Design of a minibinder against a Lutimonas DUF6646 family protein

Target, a DUF6646 family protein from Lutimonas (possibly one domain of it): MKNIFFTLGFVLFSFTGFSQSYEGKSDSKISIGYEAYGFGNGIKAAYDYGLSDMFSIGGGGTVYFSGDENDYLLFVRSQLHLGIALDLPRKFDLYPGLQIGYLSSEKIGVAGYLGLRYFVSKKVGIYAEIGNTGSIGLSINV

Starting binder, 81 residues: DEERREMKREAKLIVAYVAEIALYNATAALKKQYGLSNEEVRRIYEGGAEFIRRLFGEVKDEPLREARLARLEALKEELLQ

Predicted complex (target, then binder):
Amino acid sequence: MKNIFFTLGFVLFSFTGFSQSYEGKSDSKISIGYEAYGFGNGIKAAYDYGLSDMFSIGGGGTVYFSGDENDYLLFVRSQLHLGIALDLPRKFDLYPGLQIGYLSSEKIGVAGYLGLRYFVSKKVGIYAEIGNTGSIGLSINV
Amino acid sequence: DEERREMKREAKLIVAYVAEIALYNATAALKKQYGLSNEEVRRIYEGGAEFIRRLFGEVKDEPLREARLARLEALKEELLQ
Repeated sequence: MKNIFFTLGFVLFSFTGFSQSYEGKSDSKISIGYEAYGFGNGIKAAYDYGLSDMFSIGGGGTVYFSGDENDYLLFVRSQLHLGIALDLPRKFDLYPGLQIGYLSSEKIGVAGYLGLRYFVSKKVGIYAEIGNTGSIGLSINV
Repeated sequence: DEERREMKREAKLIVAYVAEIALYNATAALKKQYGLSNEEVRRIYEGGAEFIRRLFGEVKDEPLREARLARLEALKEELLQ
């Protein structure tokens, strides 16, 4: 029964000319944003690739403006995209995420967050991610 | 129909609770990183909690509502220490 609803939702979202915030398998996004807190504050960039209808994997880095301990973070991450499961409007996606990375202080940095993404056009969206790190920025479908 | 509505309601409850836990972690990290006062922490946390409640609303027949609210209140008090 729940598989029927996912199938119908997927078919309905396949309309030509409409963009989805998370497009499922092969979804490809570049994001750039301001990381306001966590291991420092700075500029974050990431690439995320959809492995399935709900999971993406990605990686990137953060360069910190003025950190006591860290100049940069290099990370990998995974996100669980809940837009379809929560029946969100097509332009929205809500995604818990887990991020693991290497800090320039030679420590492992682990982050967990809840993210929200909204696409204002087919190509460009805005995102916010909050947790033990926090960032806000732009996402571009590529 | 009824099974789908129940799953959606449960998902909303879980996500709202996860959002409030994420708010706690965010506020604690901000307090540590920027040296926020208890008044600033209270404003951020209470503002964020109100936003989450407006976004997800009240759910009828929420199981363990009192326990959830007590835990969230305990987290807020911890931040203000």

The binder met the target with its first helix. Near the start of that helix, binder Lys8 formed a salt bridge with target Asp87, and binder Val15 rested on target Leu86. Farther along, binder Ala26, Ala29, Leu30 and Gln33 gathered around target Tyr37, a strand residue followed by a loop containing Gly38 and Gly40. Backbone groups of target Ala36, Gly38, Gly40 and Gly131 took part in hydrogen bonds with the binder.

Nothing was measured, and all structures and binding outcomes here were computed. Each trial edited the working design, meaning the best binder so far, and was compared with it. Edited residues always belong to the binder and lay in its first helix unless placed elsewhere.

Trial 1. Lys8 went to Glu and Gln33 to Asn. Lys8 had paired with target Asp87, while Gln33 had lain against target Tyr37 and Gly40 and hydrogen-bonded to the backbone of Gly38 and Gly40. On the matter of this pair, predicted binding suffered greatly, and no reliable complex emerged. Glu may have repelled Asp87, and the shorter Asn may have fallen short of the loop, but the effects could not be separated.

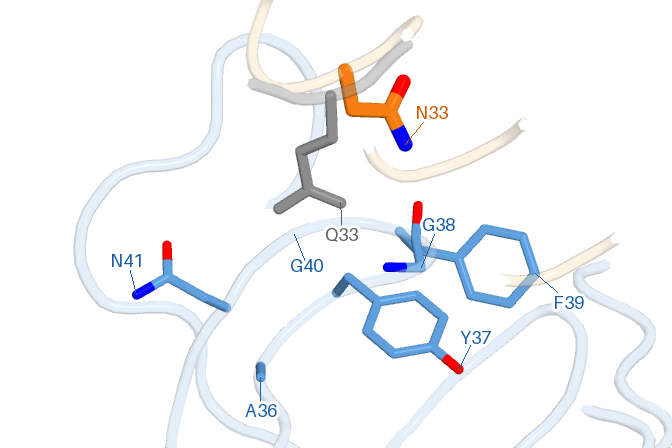
Gln33 to Asn, overlaid on the earlier pose near target Ala36 to Asn41, with the old side chain gray, the new one orange and target residues blue. Dashes in these pictures mark polar contacts in a single prediction; some don't hold up in repeat predictions, and the text doesn't count them.

Trial 2. The edits were Arg4 to Glu, Lys8 to Arg, Gln33 to Asn and Tyr34 to Phe. Arg4 had no lasting target contact, Lys8 and Gln33 held the contacts just described, and Tyr34 hydrogen-bonded to the backbone of target Ala36. In the presence of these edits, modelled binding appeared much diminished, with no dependable placement. Position 8 stayed positive this time, so suspicion fell more on the shortened residue 33 and the hydroxyl missing from Phe34.

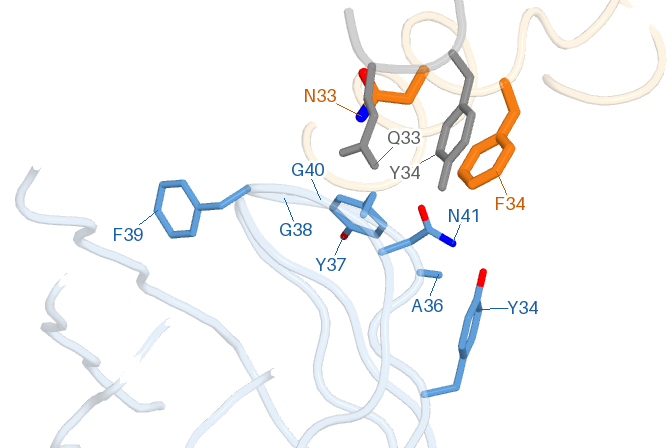
Gln33 to Asn and Tyr34 to Phe, beside target Tyr34 and Ala36 to Asn41.

Trial 3. Leu30 became Ile, Lys31 became Arg, Gln33 became Arg and Tyr34 became Phe. Leu30 and Gln33 had flanked target Tyr37, Gln33 and Tyr34 had bonded to target backbone, and Lys31 had no regular partner. The set seemed to diminish predicted affinity sharply, and the binder's position became uncertain. Disturbing the packing around the ring and the nearby hydrogen bonds together may have been too much.

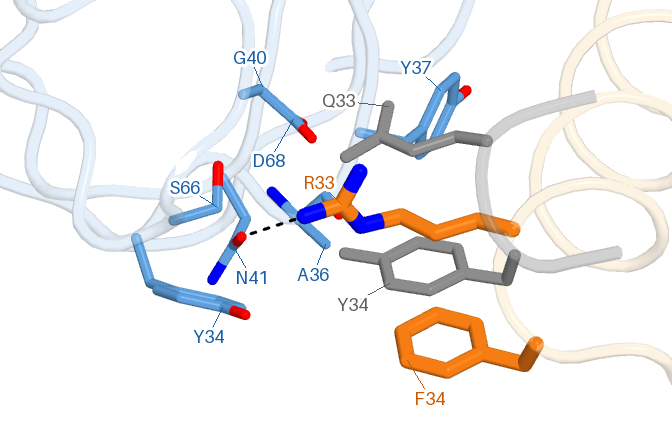
Gln33 to Arg and Tyr34 to Phe, with target residues including Ala36, Tyr37, Gly40 and Asn41.

Trial 4. Gln33 to Arg was tried alone, replacing the amide that reached the target's glycine loop. On the matter of this edit, computed binding suffered, plainly though less than in trial 3. Again no trustworthy pose was found. Arg can donate hydrogen bonds, but its longer, charged side chain probably fitted poorly where a neutral amide had sat close to the backbone.

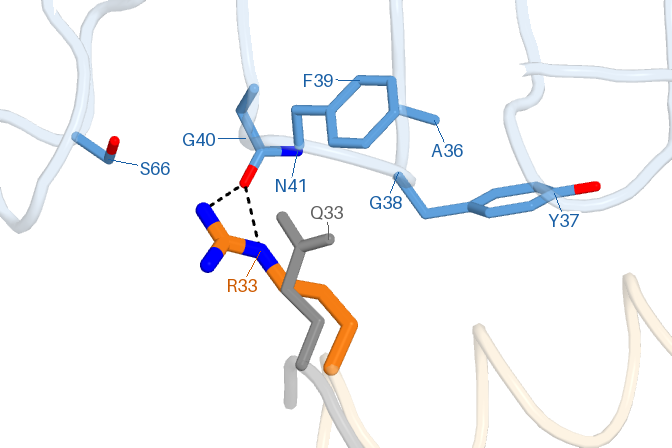
Gln33 to Arg, near target Ala36 to Asn41 and Ser66.

Trial 5. Lys8 was changed to Trp and Gln33 to Tyr, putting aromatic rings in place of the partners of target Asp87 and the glycine loop. With both present, predicted binding appeared greatly diminished, and the complex was not convincingly placed. Trp cannot form a salt bridge and Tyr is bulkier and stiffer than Gln, so either could have been responsible.

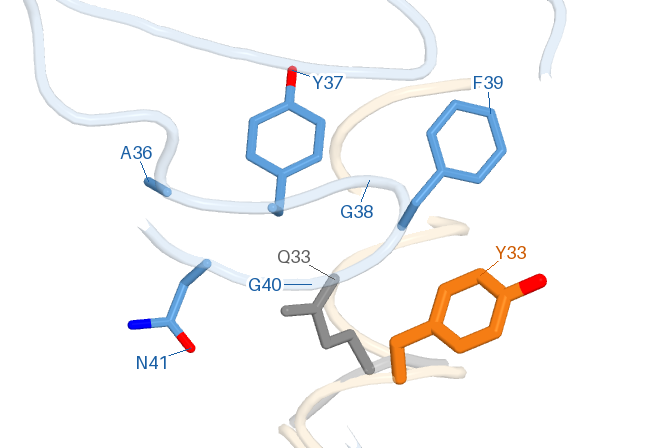
Gln33 to Tyr, overlaid on the earlier pose near target Ala36 to Asn41.

Trial 6. The edits were Ala29 to Gln, Leu30 to Met, Lys31 to Arg and, in a loop, Glu58 to Asp. Ala29 and Leu30 had touched target Tyr37, and the other two had no steady contact. Together they seemed to enhance predicted affinity, and all were carried into the working design. Gln29 still met Tyr37 but also reached target Gly38 and hydrogen-bonded to its backbone. Met30 stayed on Tyr37, while Arg31 and Asp58 remained unengaged. Elsewhere, binder Lys8 and Lys12 came to rest on target Leu86 as Val15 left it. The added hydrogen bond was a plausible source of the gain, although no trial isolated it.

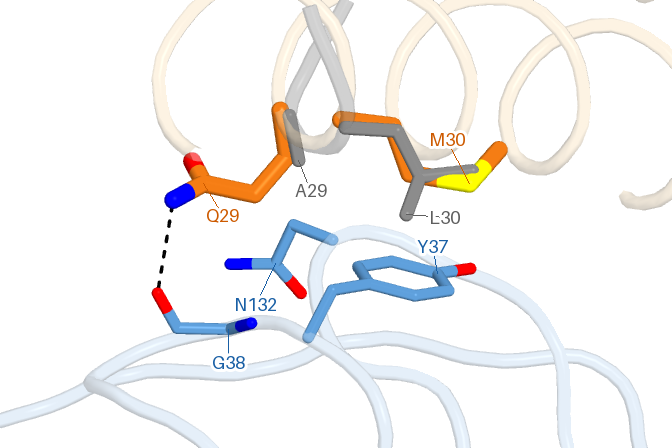
Ala29 to Gln and Leu30 to Met, with target Tyr37, Gly38 and Asn132.

Trial 7. Glu10 went to Leu and, in the third helix, Leu75 to Arg. Neither had consistently touched the target. On the matter of these edits, predicted binding improved greatly, and both joined the working design. The new residues made no steady target contact either, so contacts did not explain the result. An effect on the binder's own fold or charge was possible.

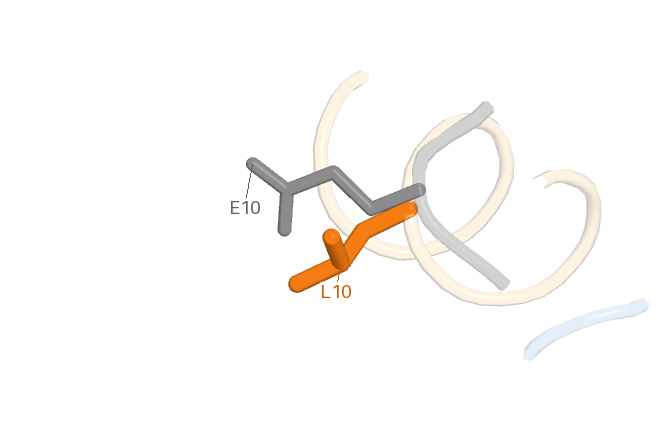
Glu10 to Leu, with no target residue close enough to be drawn.

Trial 8. Met30, which lay against target Tyr37, was changed to Glu. In its presence, modelled binding appeared severely diminished, and no reliable pose remained. Both Leu and Met had packed here, which suggested that the ring wanted a nonpolar neighbor. A carboxylate is costly to withdraw from water without a compensating partner.

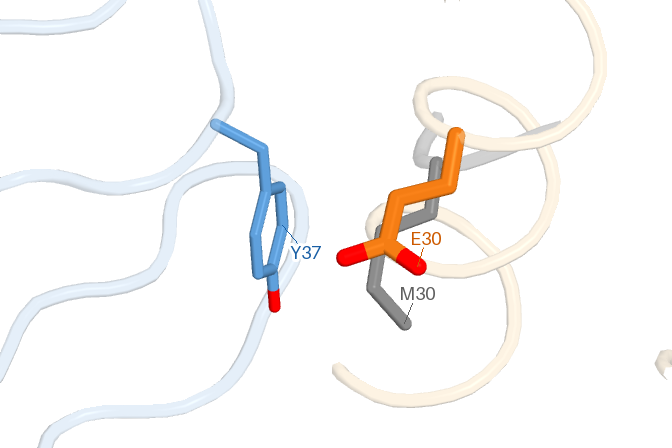
Met30 to Glu, overlaid on the earlier pose beside target Tyr37.

Trial 9. Gln29 became Glu and Gln33 became Leu. In the working design, both glutamines touched target Tyr37 and hydrogen-bonded to the backbone of Gly38. The pair seemed to diminish computed affinity heavily, leaving the binding mode unresolved. Neither a charged Glu nor a Leu side chain can donate a hydrogen bond, which may have left the loop without its partners.

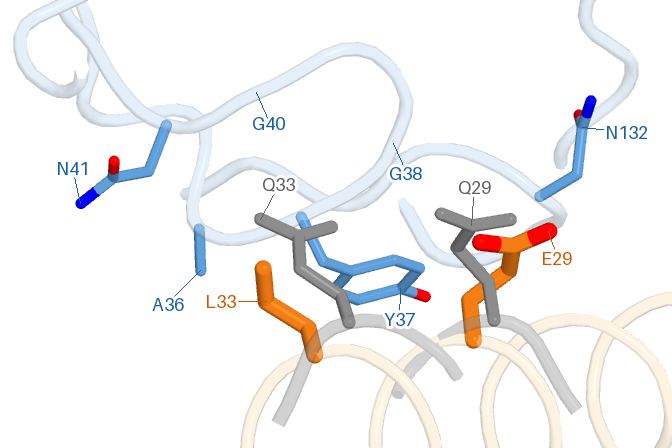
Gln29 to Glu and Gln33 to Leu, with target residues including Tyr37, Gly38 and Gly40.

Trial 10. The edits were Val15 to Met, Ala19 to Tyr, Ala26 to Thr and Gln33 to Met. Val15 by now sat on target Leu94 and Leu114, and Ala19 grazed Leu114. Ala26 lay on target Tyr37 and shared a main-chain hydrogen bond with Gly131, while Gln33 bonded to Gly38. On the matter of this group, predicted binding suffered badly, with no credible complex. Larger side chains may have crowded the helix away from the target, and Met33 also gave up the amide.

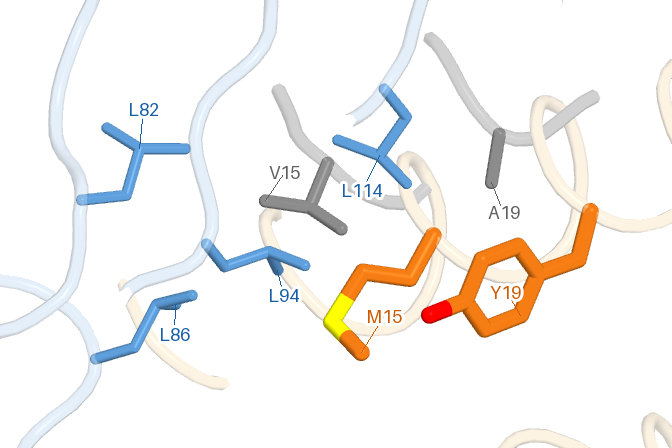
Val15 to Met and Ala19 to Tyr, with target Leu82, Leu86, Leu94 and Leu114.

Trial 11. Lys8 went to Met, Val18 to Asn, Ala19 to Val and Tyr34 to Phe. Lys8 had engaged target Leu86 and Asp87, Val18 had packed against Pro96 and Leu114, Ala19 had brushed Leu114, and Tyr34 had bonded to Ala36. With these edits, computed binding appeared far weaker, and the pose was uncertain. The lost charge, the polar Asn on a nonpolar patch and the missing hydroxyl were all possible causes.

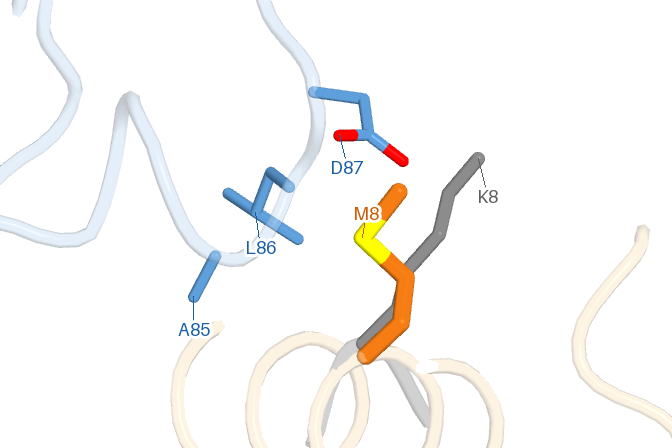
Lys8 to Met, overlaid on the earlier pose near target Ala85, Leu86 and Asp87.

Trial 12. Lys12 became Leu, Ala19 became Met, Ala26 became Arg and Gln33 became Asn. The old residues had met target Leu86, the edge of Leu114, Tyr37 with Gly131, and Tyr37 with Gly38, respectively. The combination seemed to cut predicted affinity steeply, and no arrangement could be trusted. A main-chain hydrogen bond requires close approach, so Arg26 may have been too large, though Asn33 had also featured in earlier losses.

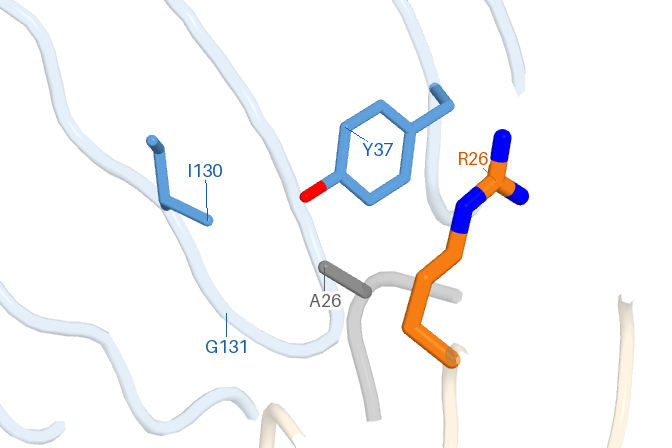
Ala26 to Arg, with target Tyr37, Ile130 and Gly131.

Trial 13. Tyr34, the hydrogen-bond partner of the target Ala36 backbone, was changed to Val. On the matter of this single edit, modelled binding suffered greatly, and the binder had no dependable pose. Val lacks both the reach and the hydroxyl of Tyr. The losses with Phe34 were consistent with a need for the hydroxyl, but Phe had never been tried alone.

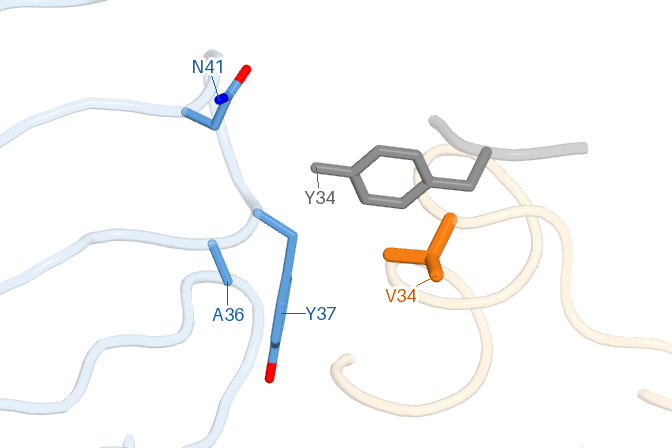
Tyr34 to Val, with target Ala36, Tyr37 and Asn41.

Trial 14. The edits were Ala22 to Leu, Gln29 to Trp, Met30 to Ile and Gln33 to Ile. Ala22 had lightly touched target Leu114, Ile130 and Gly131. The others had surrounded target Tyr37, with both glutamines bonded to Gly38. In their presence, predicted binding appeared strongly diminished, without a settled complex. Added hydrophobic bulk apparently did not make up for the amides, and Leu22 may have lacked room.

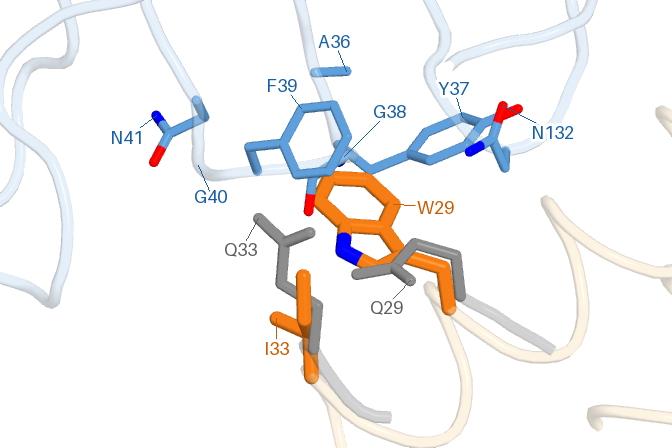
Gln29 to Trp and Gln33 to Ile, overlaid on the earlier pose near target Ala36 to Asn41 and Asn132.

Trial 15. Ala11, which rested on target Leu86, was changed to Arg. The edit seemed to diminish predicted affinity greatly. Arg11 hydrogen-bonded to the backbone of target Ala85, but binder Lys8 no longer packed against Leu86, Val15 lost Leu94, and Val18 lost Pro96. The long side chain probably displaced the helix, gaining a polar contact at the cost of nonpolar packing.

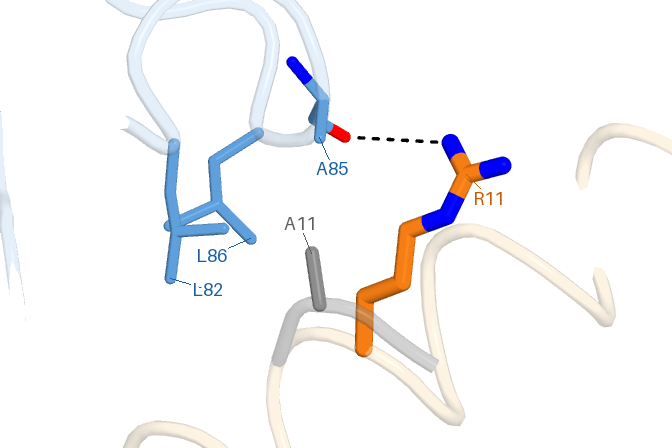
Ala11 to Arg, with target Leu82, Ala85 and Leu86.

Trial 16. Met7, which only skimmed target Ala85, was changed to Arg. On the matter of this edit, computed binding improved, and Arg7 entered the working design. It had no lasting target contact, so the interface offered no direct explanation. A charged residue may simply have suited this peripheral position better than Met.

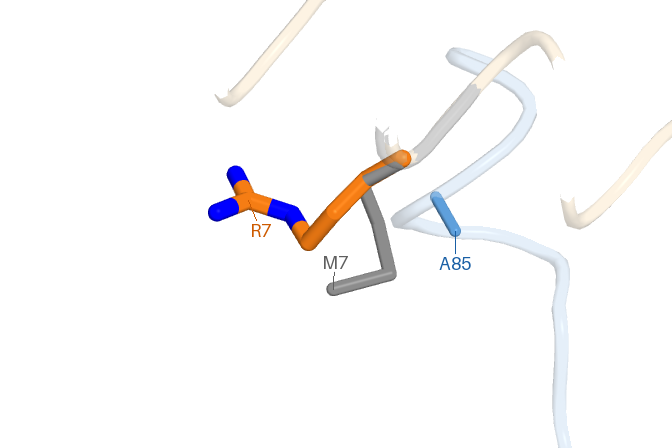
Met7 to Arg, near target Ala85.

Trial 17. Arg4 went to Leu, Val15 to Thr, Ala19 to Val and Gln29 to Lys. Arg4 had no regular partner, Val15 had covered target Leu94 and Leu114, Ala19 had grazed Leu114, and Gln29 had engaged Tyr37 and Gly38. With this set, modelled binding appeared much diminished, and no reliable pose was obtained. Thr brought a hydroxyl to a nonpolar patch and Lys replaced a neutral amide, but neither could be singled out.

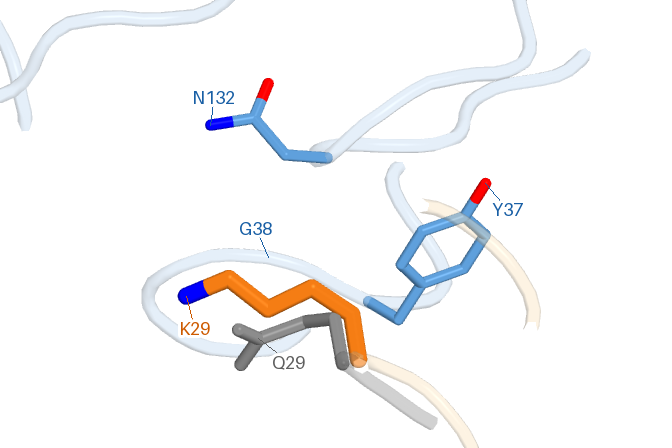
Gln29 to Lys, with target Tyr37, Gly38 and Asn132.

Trial 18. Asn25, which lay against target Asn132, was changed to Leu. The edit seemed to lower predicted affinity by a wide margin. Leu25 still touched Asn132. Binder Ala11 gained contact with target Ala85 and binder Phe56 with Leu94, while Val15 lost Leu114. This suggested a shift to a less favorable seating, perhaps because Leu suited its polar neighbor less well.

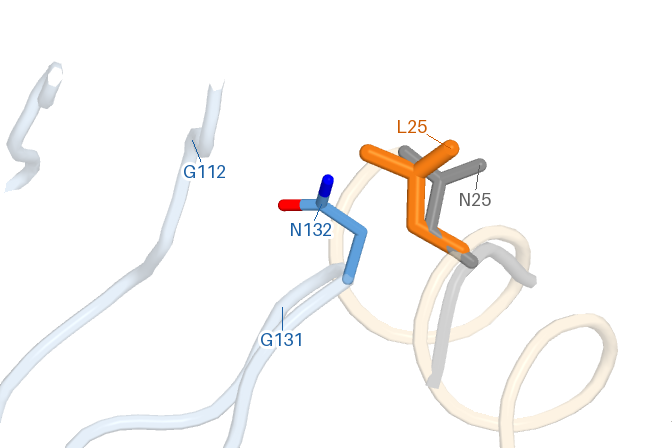
Asn25 to Leu, with target Gly112, Gly131 and Asn132.

The best design came from trial 16. It carried Met7 to Arg, Glu10 to Leu, Ala29 to Gln, Leu30 to Met, Lys31 to Arg, Glu58 to Asp and Leu75 to Arg. It was predicted to bind far better than the start, with a confidently modelled interface.

Final binder: DEERRERKRLAKLIVAYVAEIALYNATAQMRKQYGLSNEEVRRIYEGGAEFIRRLFGDVKDEPLREARLARLEARKEELLQ

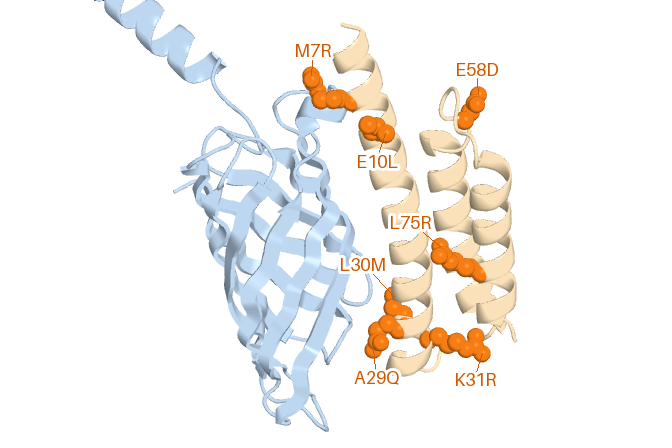
The final complex, with the target pale blue, the binder pale orange and side chains that differ from the start as orange spheres.

For this target, the predictions favored a helix spanning two patches. Around target Tyr37, they favored Ala at binder position 26, nonpolar Met at 30, Gln at 29 and 33 to hydrogen-bond to the Gly38 backbone, and Tyr at 34 to reach Ala36. Asn was preferred at 25, beside target Asn132. On the nonpolar patch of target Leu82, Leu86, Leu94, Pro96 and Leu114, the favored design used compact Ala11, Ile14, Val15 and Val18, with Lys8 and Lys12 lying on Leu86 and Lys8 pairing with Asp87.

Single edits argued against Arg at 11 or 33, Leu at 25, Glu at 30 and Val at 34. Enlarging Ala19, Ala22 or Ala26 was also disfavored, though only in combination with other edits. The predicted gains came from designs that kept the backbone hydrogen bonds, with longer side chains at 29 and 30 or with changes outside the steady contacts.